Substitutions in a minibinder against the phosphate import protein PstB 1

The target is phosphate import ATP-binding protein PstB 1 from Symbiobacterium thermophilum: MDLYYGSYRALRSISLEIPANRVTALIGPSGCGKSSFLRCLNRMNDLIPGARVEGTITLDGADIYAPGVDVVALRRRVGMVFQRPNPFPMSIYDNVAYGPRIHGERRKAVLDEIVEQSLRGAALWDEVKDRLHRSALGLSGGQQQRLCIARSLAVKPEVLLMDEPASALDPISTAKIEELIRELRAQYSIVIVTHNMQQAARISDYTAFFLSGELIEHGPTGTIFTNPKDQRTEDYITGRFG

The starting binder has 77 residues: GPEEYAKKRKVDKLFAKHIEGYLEKQDSQRLLEMFYTPQVFWDVDADFLRDIEEVIKKTDNQFHKELFEKWKKFVLQ

Co-folded model of the target and the binder:
């Protein structure tokens, strides 16, 4: 696939298979295209003026850019977690319940269970169960990020896209996010963009190295970090890049 | 009901105020995130569109205006 911003070719003939129920890490220097690639996977780039995608991206064999694709349904199946927490200006409960409500669930008992299960799935329930009616904006940055994960889980996605989900967090919150990602991969396919190579090595099953809009190399994480095939990959991992 | 709609109006206005802040800061990435999220999780009505239009009128940033128009077209389908 290719991605253009106007006449600028931001992604250049990318071909990558992302395995189900695994953590795939996208690594590379600033401006390499890893976040731009991530945003193509749920068509977030459709909102960017001048952005267009050429080629084919499939989810379970179905082209996500085919004519007549229901983009709202796609975005429910493919969740997105941003680098900076983006809680809604509403209660913790309402943040998690909003998606299910919009998609038709109106019964309080069902919403209560979805909210509890989603907050448990994001490792946040025990910290907030006694204050669900309070504003989400009062939570710590690490708690807000786990709330954003819970909000995504509440609509029962198949894939979770994470754009540097821990980079704005303190070390304790970072460790919580990393452990959560290891737990979530049992139920979800996870694609994570990170420039923290130690994080990629700790949490991912597969790693893909991007440079200047190109996919340079991808494979099992252990292989990429111990025996990369491309010198540029080795230079980046060892810190000689730059 | 009217009480629930009044609550929605308060939340919509807070959302619009957040967008206004990101426009003032020229934070294009945050603005994209703010417009992306409602497409899955938000009930967009005419009053909310007016709230956002009033805020977007204040910017002379053409990229941000075009981003808003793409979002508006999407939600009006």
């Amino acid at each position: 696939m290719d991605l253009y911003y106007g006449s600028y070719r931001a992604l250049r003939s990318i071909s990558l298979e992302i395995p189900a129920n695994r953590v795939t890490a996208l690594i590379g220097p600033s401006g390499c295209g890893k976040s731009s690639f991530l945003r193509c996977l749920n068509r977030m780039n459709d909102l960017i003026p001048g952005a267009r995608v050429e080629g084919t991206i499939t989810l379970d064999g179905a082209d996500i850019y085919a004519p007549g694709v229901d983009v709202v349904a796609l975005r429910r199946r493919v969740g997105m977690v941003f680098q900076r927490p983006n809680p809604f200006p509403m209660s913790i409960y309402d943040n998690v319940a909003y998606g299910p409500r919009i998609h038709g669930e109106r019964r309080k008992a069902v919403l209560d269970e979805i909210v509890e299960q989603s907050l448990r799935g994001a490792a946040l329930w025990d910290e907030v169960k006694d204050r669900l009616h309070r504003s989400a904006l009062g939570l710590s940055g690490g708690q807000q990020q786990r709330l954003c994960i819970a909000r995504s889980l509440a609509v029962k996605p198949e894939v979770l896209l994470m754009d540097e989900p821990a980079s704005a967090l303190d070390p304790i919150s970072t460790a919580k996010i990393e452990e959560l990602i290891r737990e979530l991969r049992a139920q979800y396919s996870i694609v994570i963009v990170t420039h923290n190579m130690q994080q990629a090595a700790r949490i991912s099953d597969y790693t893909a190295f991007f440079l200047s809009g190109e996919l340079i190399e991808h494979g099992p994480t252990g292989t990429i970090f111990t025996n990369p095939k491309d010198q540029r990959t080795e230079d980046y991992i060892t810190g000689r890049f730059g | 009901g009217p009480e629930e709609y009044a609550k929605k109006r308060k939340v919509d206005k807070l959302f619009a105020k957040h967008i206004e802040g990101y426009l003032e800061k020229q934070d294009s990435q945050r603005l994209l995130e703010m417009f992306y999220t409602p497409q899955v999780f938000w009930d967009v009505d005419a009053d909310f569109l007016r709230d956002i239009e009033e805020v977007i009128k204040k910017t002379d940033n053409q990229f941000h205006k075009e981003l808003f128009e793409k979002w508006k077209k999407f939600v009006l389908q």

Binder helix 2 runs across the site, with L32 against target M44, L47 and I48, and Y36 hydrogen bonded to target N42. Binder F41 and W42 meet the target's aromatic F88 and Y98, while binder D27 and R30 engage the target loop around R84. Binder helices 1 and 4 rest on target P89 and P49, respectively. All structures and outcomes here come from computation rather than experiment.

Round 1 makes Q39L in helix 2, where the glutamine touches target L47 and hydrogen bonds to target R75. Grafting it onto the starting binder greatly improves the predicted grip. The leucine gives up the hydrogen bond but stays against L47, which suggests that a nonpolar partner for that residue matters more. Q39L is carried forward in the running best.

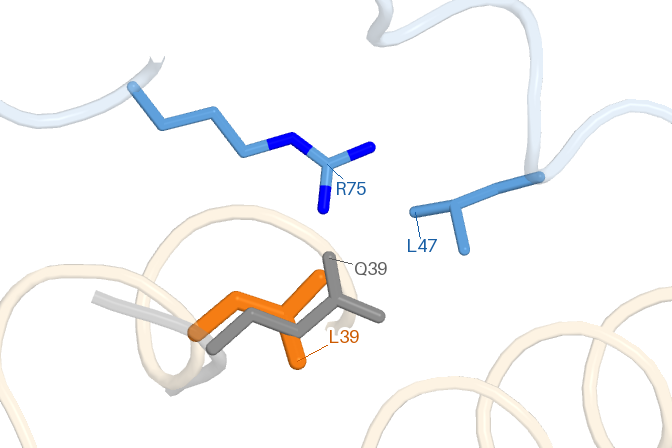
Q39L is shown with the old side chain in gray, the new one in orange, and target L47 and R75 in blue. These views use one predicted model apiece and draw its polar contacts as dashes; only those that persist from model to model count as bonds in the text.

Round 2 makes Y36F, replacing a tyrosine that bonds to target N42 and lies among M44, L47, R75 and F82. Once it is made, the binder is expected to grip more loosely than the running best. Phenylalanine keeps M44, L47 and R75 but loses N42 and F82, so the hydroxyl probably anchors the ring.

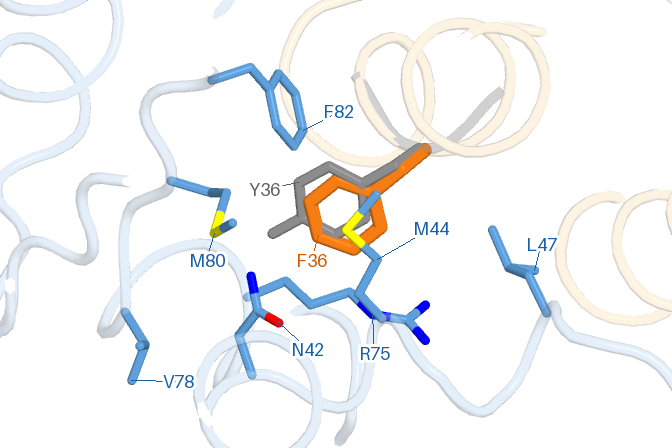
Y36F is shown among target N42, M44, L47, R75 and F82.

Round 3 combines H18I, D43M and K70N. The histidine touches target P89, the aspartate Y98, and the lysine L47, I48 and P49. Introducing them decreases predicted affinity. Binder I18 has no lasting contact, M43 stays on target Y98, and the shorter N70 bonds to the backbone of target L47 but leaves I48 and P49. Lost packing may be the cost, though no single substitution can be blamed.

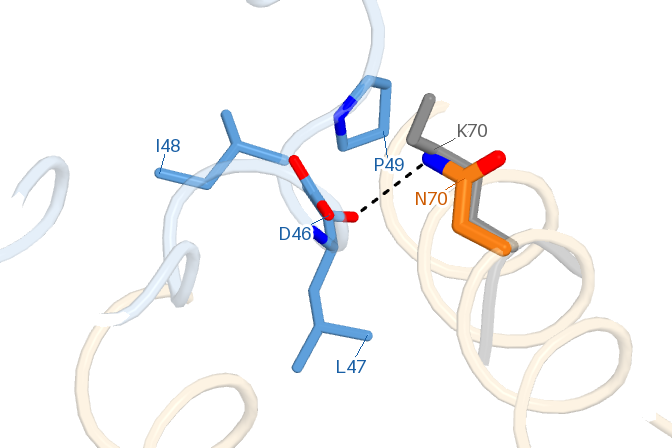
K70N is shown beside target L47, I48 and P49.

Round 4 makes L39W at the leucine resting on target L47. Grafting it onto the running best greatly loosens the modelled grip. Tryptophan reaches target M44 and R75 as well, but neighboring binder V40 loses its backbone hydrogen bond to target H103. The large ring probably disturbs the seating of helix 2.

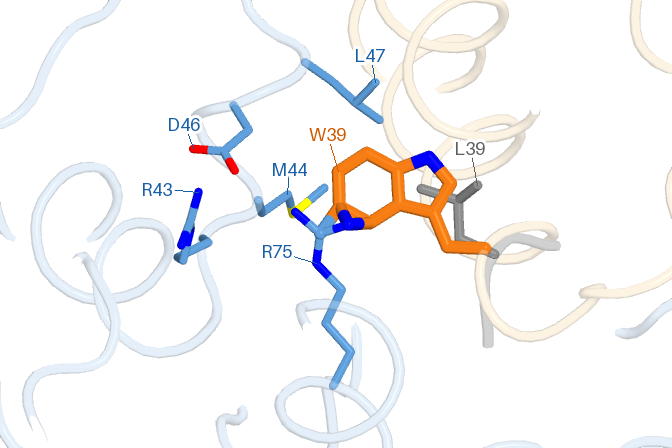
L39W is shown beside target M44, L47 and R75.

Round 5 combines L14W, V40G and K70W. The leucine touches target P89, the valine R75, R76 and H103, and the lysine L47, I48 and P49. With these made, the binder is predicted to grip far more loosely. It cannot be placed reliably on the target, so its contacts are unknown. Added bulk, or a glycine that removes packing and softens the helix, could be responsible.

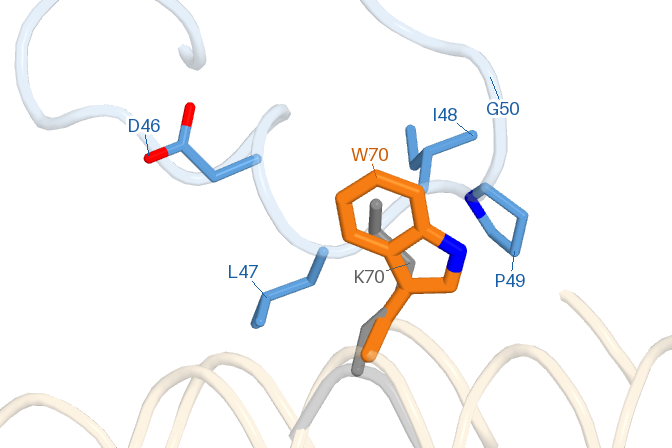
K70W is shown near target L47, I48 and P49.

Round 6 pairs W42R with F74D. The tryptophan, in the loop after helix 2, lies against target F88, M90 and Y98, while the phenylalanine grazes target D46 and R75. Introducing the pair sharply decreases computed affinity. Binder R42 instead touches target V72 and forms a salt bridge with target D70, and binder D74 makes only glancing contact. A charged side chain seems ill suited to the nonpolar patch it has left, although the pair is tested only together.

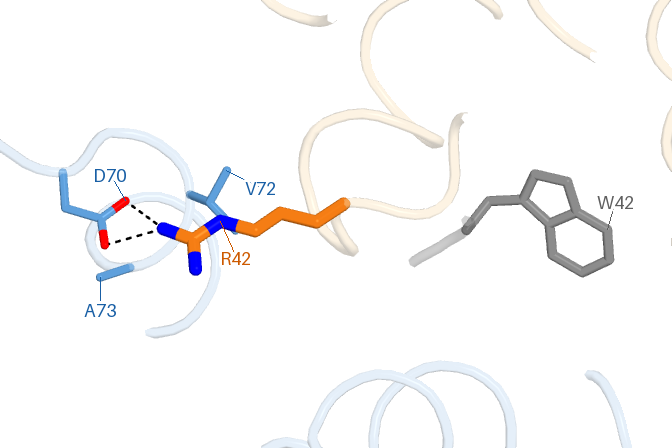
W42R is shown near target D70, V72 and A73, with the old binder overlaid on the new pose.

Round 7 combines L32F, F63I and L67W. Binder L32 touches target M44, L47 and I48, and the others touch target P49 from helix 4. Grafting them onto the running best greatly weakens its predicted grip. No trustworthy arrangement of the complex emerges, so crowding by the new rings is only a conjecture.

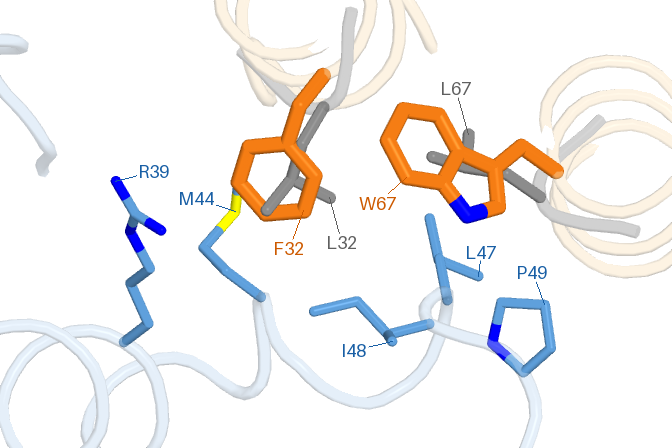
L32F and L67W are shown near target M44, L47, I48 and P49.

Round 8 pairs D27Q with Q29K. The aspartate forms a salt bridge with target R84, and the glutamine brushes target D163. Once both are made, the expected grip is far looser. The binder again has no dependable placement. Removing a negative charge and adding a positive one may be unfavorable so near target R84 and R39.

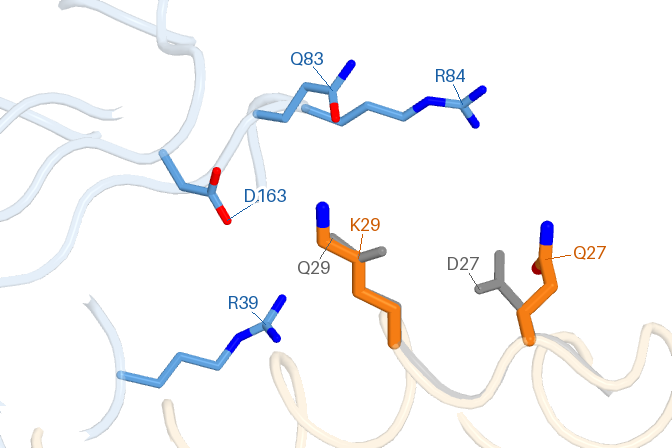
D27Q and Q29K are shown near target R39, R84 and D163.

Round 9 combines K25E, Y36L and F63Y. The lysine has no regular partner, the tyrosine bonds to target N42 amid its packing, and the phenylalanine touches target P49. Introducing them greatly decreases predicted affinity. Binder E25 stays free and Y63 keeps its contact, but L36 retains only target M44 and L47. Given round 2, losing the tyrosine is the likeliest cause.

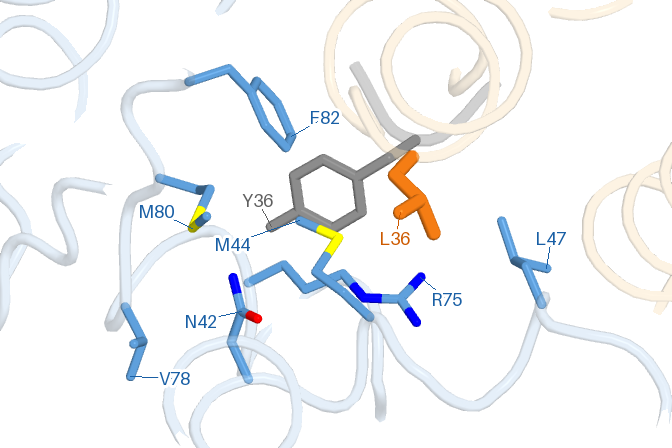
Y36L is shown among target N42, M44, L47, R75 and F82.

Round 10 combines W42Y, L67M and F74E. The tryptophan touches target F88, M90 and Y98, the leucine touches P49, and the phenylalanine skims D46 and R75. Grafting them onto the running best improves its modelled grip. Binder Y42 and M67 keep the same partners, while E74 gains a salt bridge with target R75 despite the like charge of target D46 nearby. That bridge plausibly helps, but its effect is not isolated. All three substitutions are carried forward.

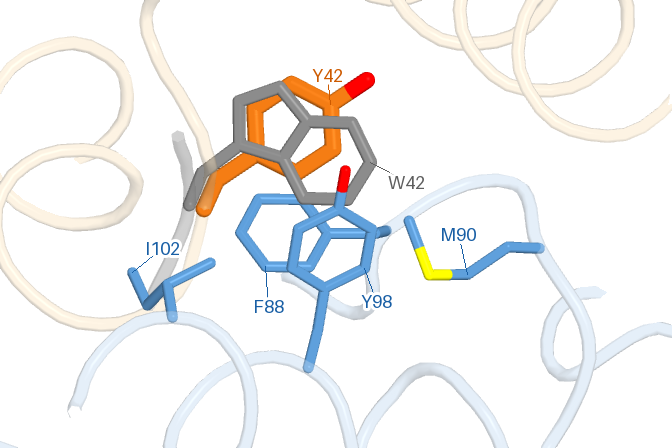
W42Y is shown against target F88, M90 and Y98.

Round 11 combines G1S, Q29E and Y42W. The glycine has no steady partner, the glutamine grazes target R39 and D163, and the tyrosine meets F88, M90 and Y98. Once they are made, the binder is expected to grip slightly more loosely. Binder S1 stays free and W42 covers the same patch. Binder E29 gains a salt bridge with target R39, but binder D27 loses its own with target R84, perhaps offsetting the gain.

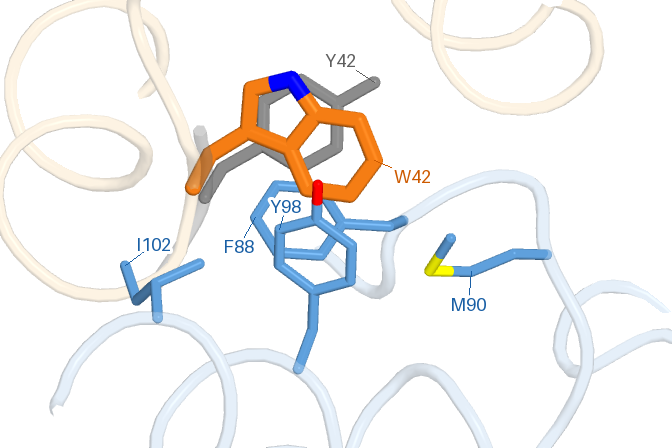
Y42W is shown against target F88, M90 and Y98.

Round 12 combines F41H, Y42M and F63Y. Binder F41 sits against target F88, R151, S152 and V155, Y42 occupies the adjoining patch, and F63 touches target P49. Introducing these substitutions decreases computed affinity. The histidine loses target S152 and the methionine loses target M90, while the new tyrosine stays on P49. The largely nonpolar surface may prefer the original rings, though binder D27 and R30 also lose their bonds to the target's R84 loop.

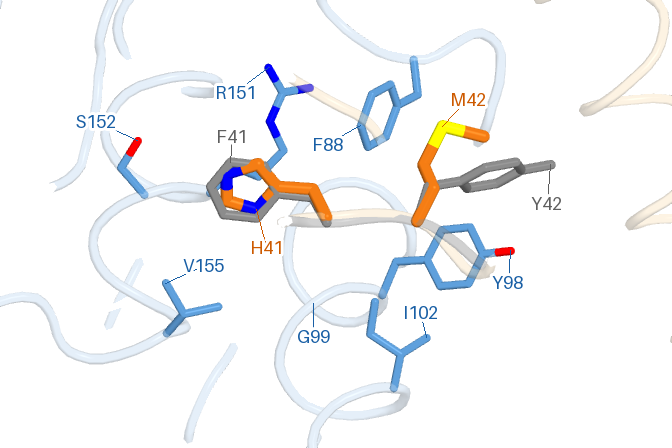
F41H and Y42M are shown among target F88, Y98, R151, S152 and V155.

Round 13 combines K8L, Y36L and K70L. Binder K8 brushes target Y98, Y36 engages target N42, M44, R75, M80 and F82, and K70 lies along target L47, I48 and P49. Grafting them onto the running best greatly loosens its predicted grip. Binder L8 only grazes target M90, L36 loses target N42 and M80, and L70 loses target I48. Removing the tyrosine is again the leading suspect.

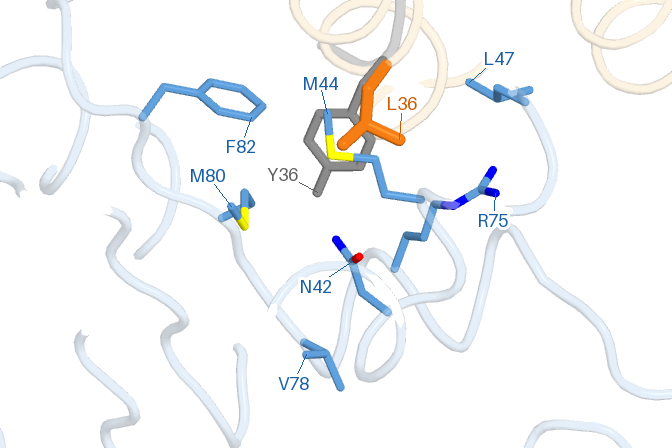
Y36L is shown among target N42, M44, R75, M80 and F82.

Round 14 combines Y42W, D47E and W71F. The tyrosine touches target F88, M90 and Y98, the aspartate has no lasting contact, and the tryptophan skims target L47. With these made, the binder is predicted to grip about as tightly as the running best. Each new residue keeps its predecessor's contacts, suggesting that either ring serves at position 42. The substitutions are not kept.

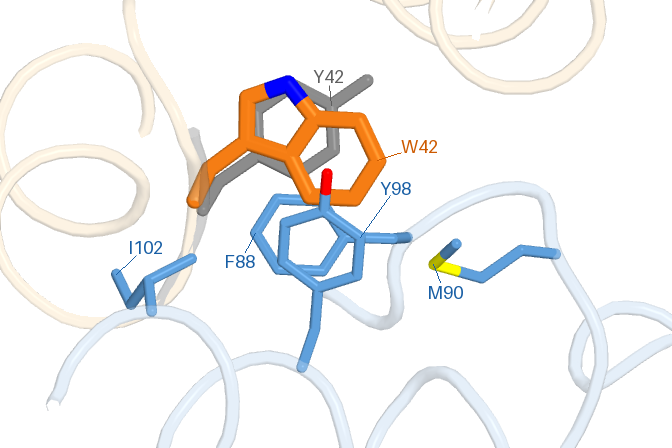
Y42W is shown beside target F88, M90, Y98 and I102.

Round 15 pairs F15I with H18E in helix 1. The phenylalanine touches target F88, and the histidine now has no steady partner. Introducing the pair slightly increases predicted affinity. Isoleucine meets both target F88 and P89, and glutamate just brushes P89. The branched side chain may fit this loop better, but either substitution could contribute. Both are carried forward.

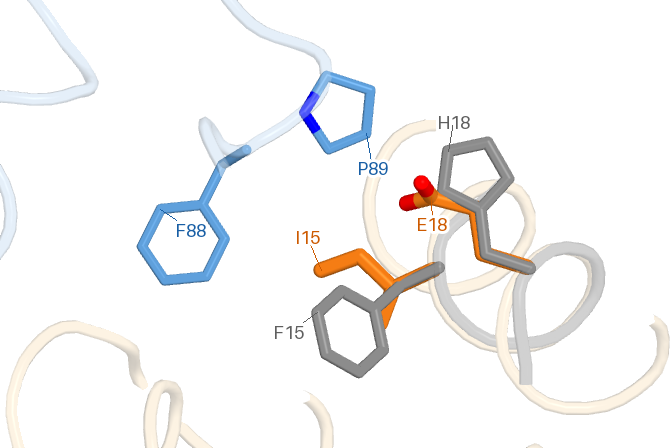
F15I and H18E are shown beside target F88 and P89.

Round 16 pairs E18M with W71F, at residues that lightly touch target P89 and L47, respectively. Once both are made, the expected grip is about the same. The phenylalanine remains marginal, and the methionine settles on P89 while binder I15 loses target F88 and binder V11 loses target M90. These shifts may cancel, and the running best stands.

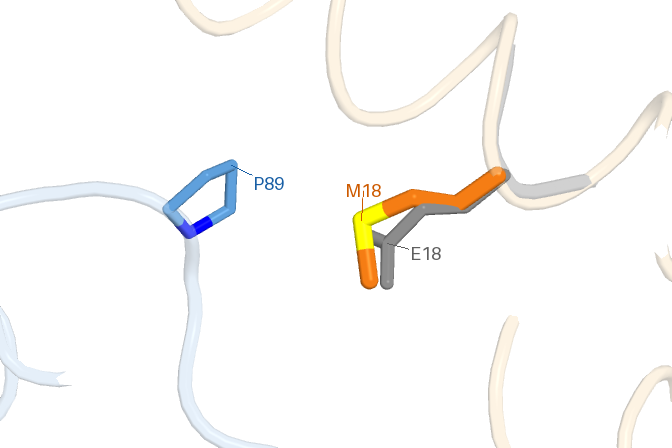
E18M is shown beside target P89.

The best design overall carries F15I, H18E, Q39L, W42Y, L67M and F74E, and is predicted to bind far more tightly than the start: GPEEYAKKRKVDKLIAKEIEGYLEKQDSQRLLEMFYTPLVFYDVDADFLRDIEEVIKKTDNQFHKEMFEKWKKEVLQ

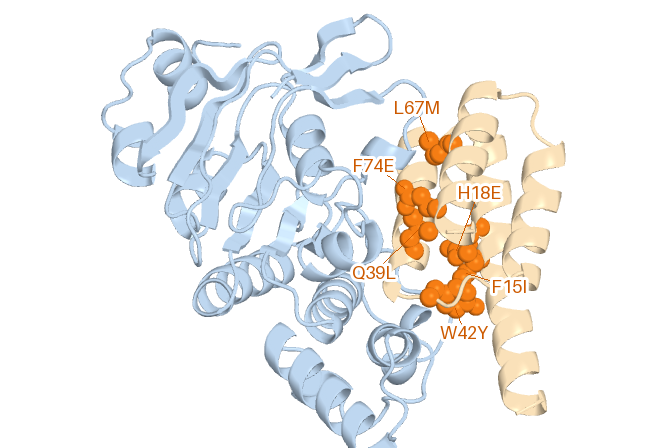
The whole final complex shows the target in pale blue and the binder in pale orange, with side chains that differ from the start as orange spheres.

The predictions favor an interface built on binder helix 2, with the clearest evidence for tyrosine at 36, bonded to target N42, and a compact nonpolar leucine at 39, against target L47. Grouped substitutions also point to phenylalanine at 41 and tyrosine or tryptophan at 42 for the surface around target F88. More tentatively, they favor acidic residues at 27 and 74 facing target R84 and R75, isoleucine at 15 beside target P89, and a long lysine at 70 along target L47 to P49.

The predictions argue against removing the hydroxyl or ring at 36 and against tryptophan at 39. Arginine at 42, glycine at 40, added positive charge around 27 and 29, and large rings at 14, 32, 67 and 70 also appear best avoided, although each is tested only alongside other substitutions.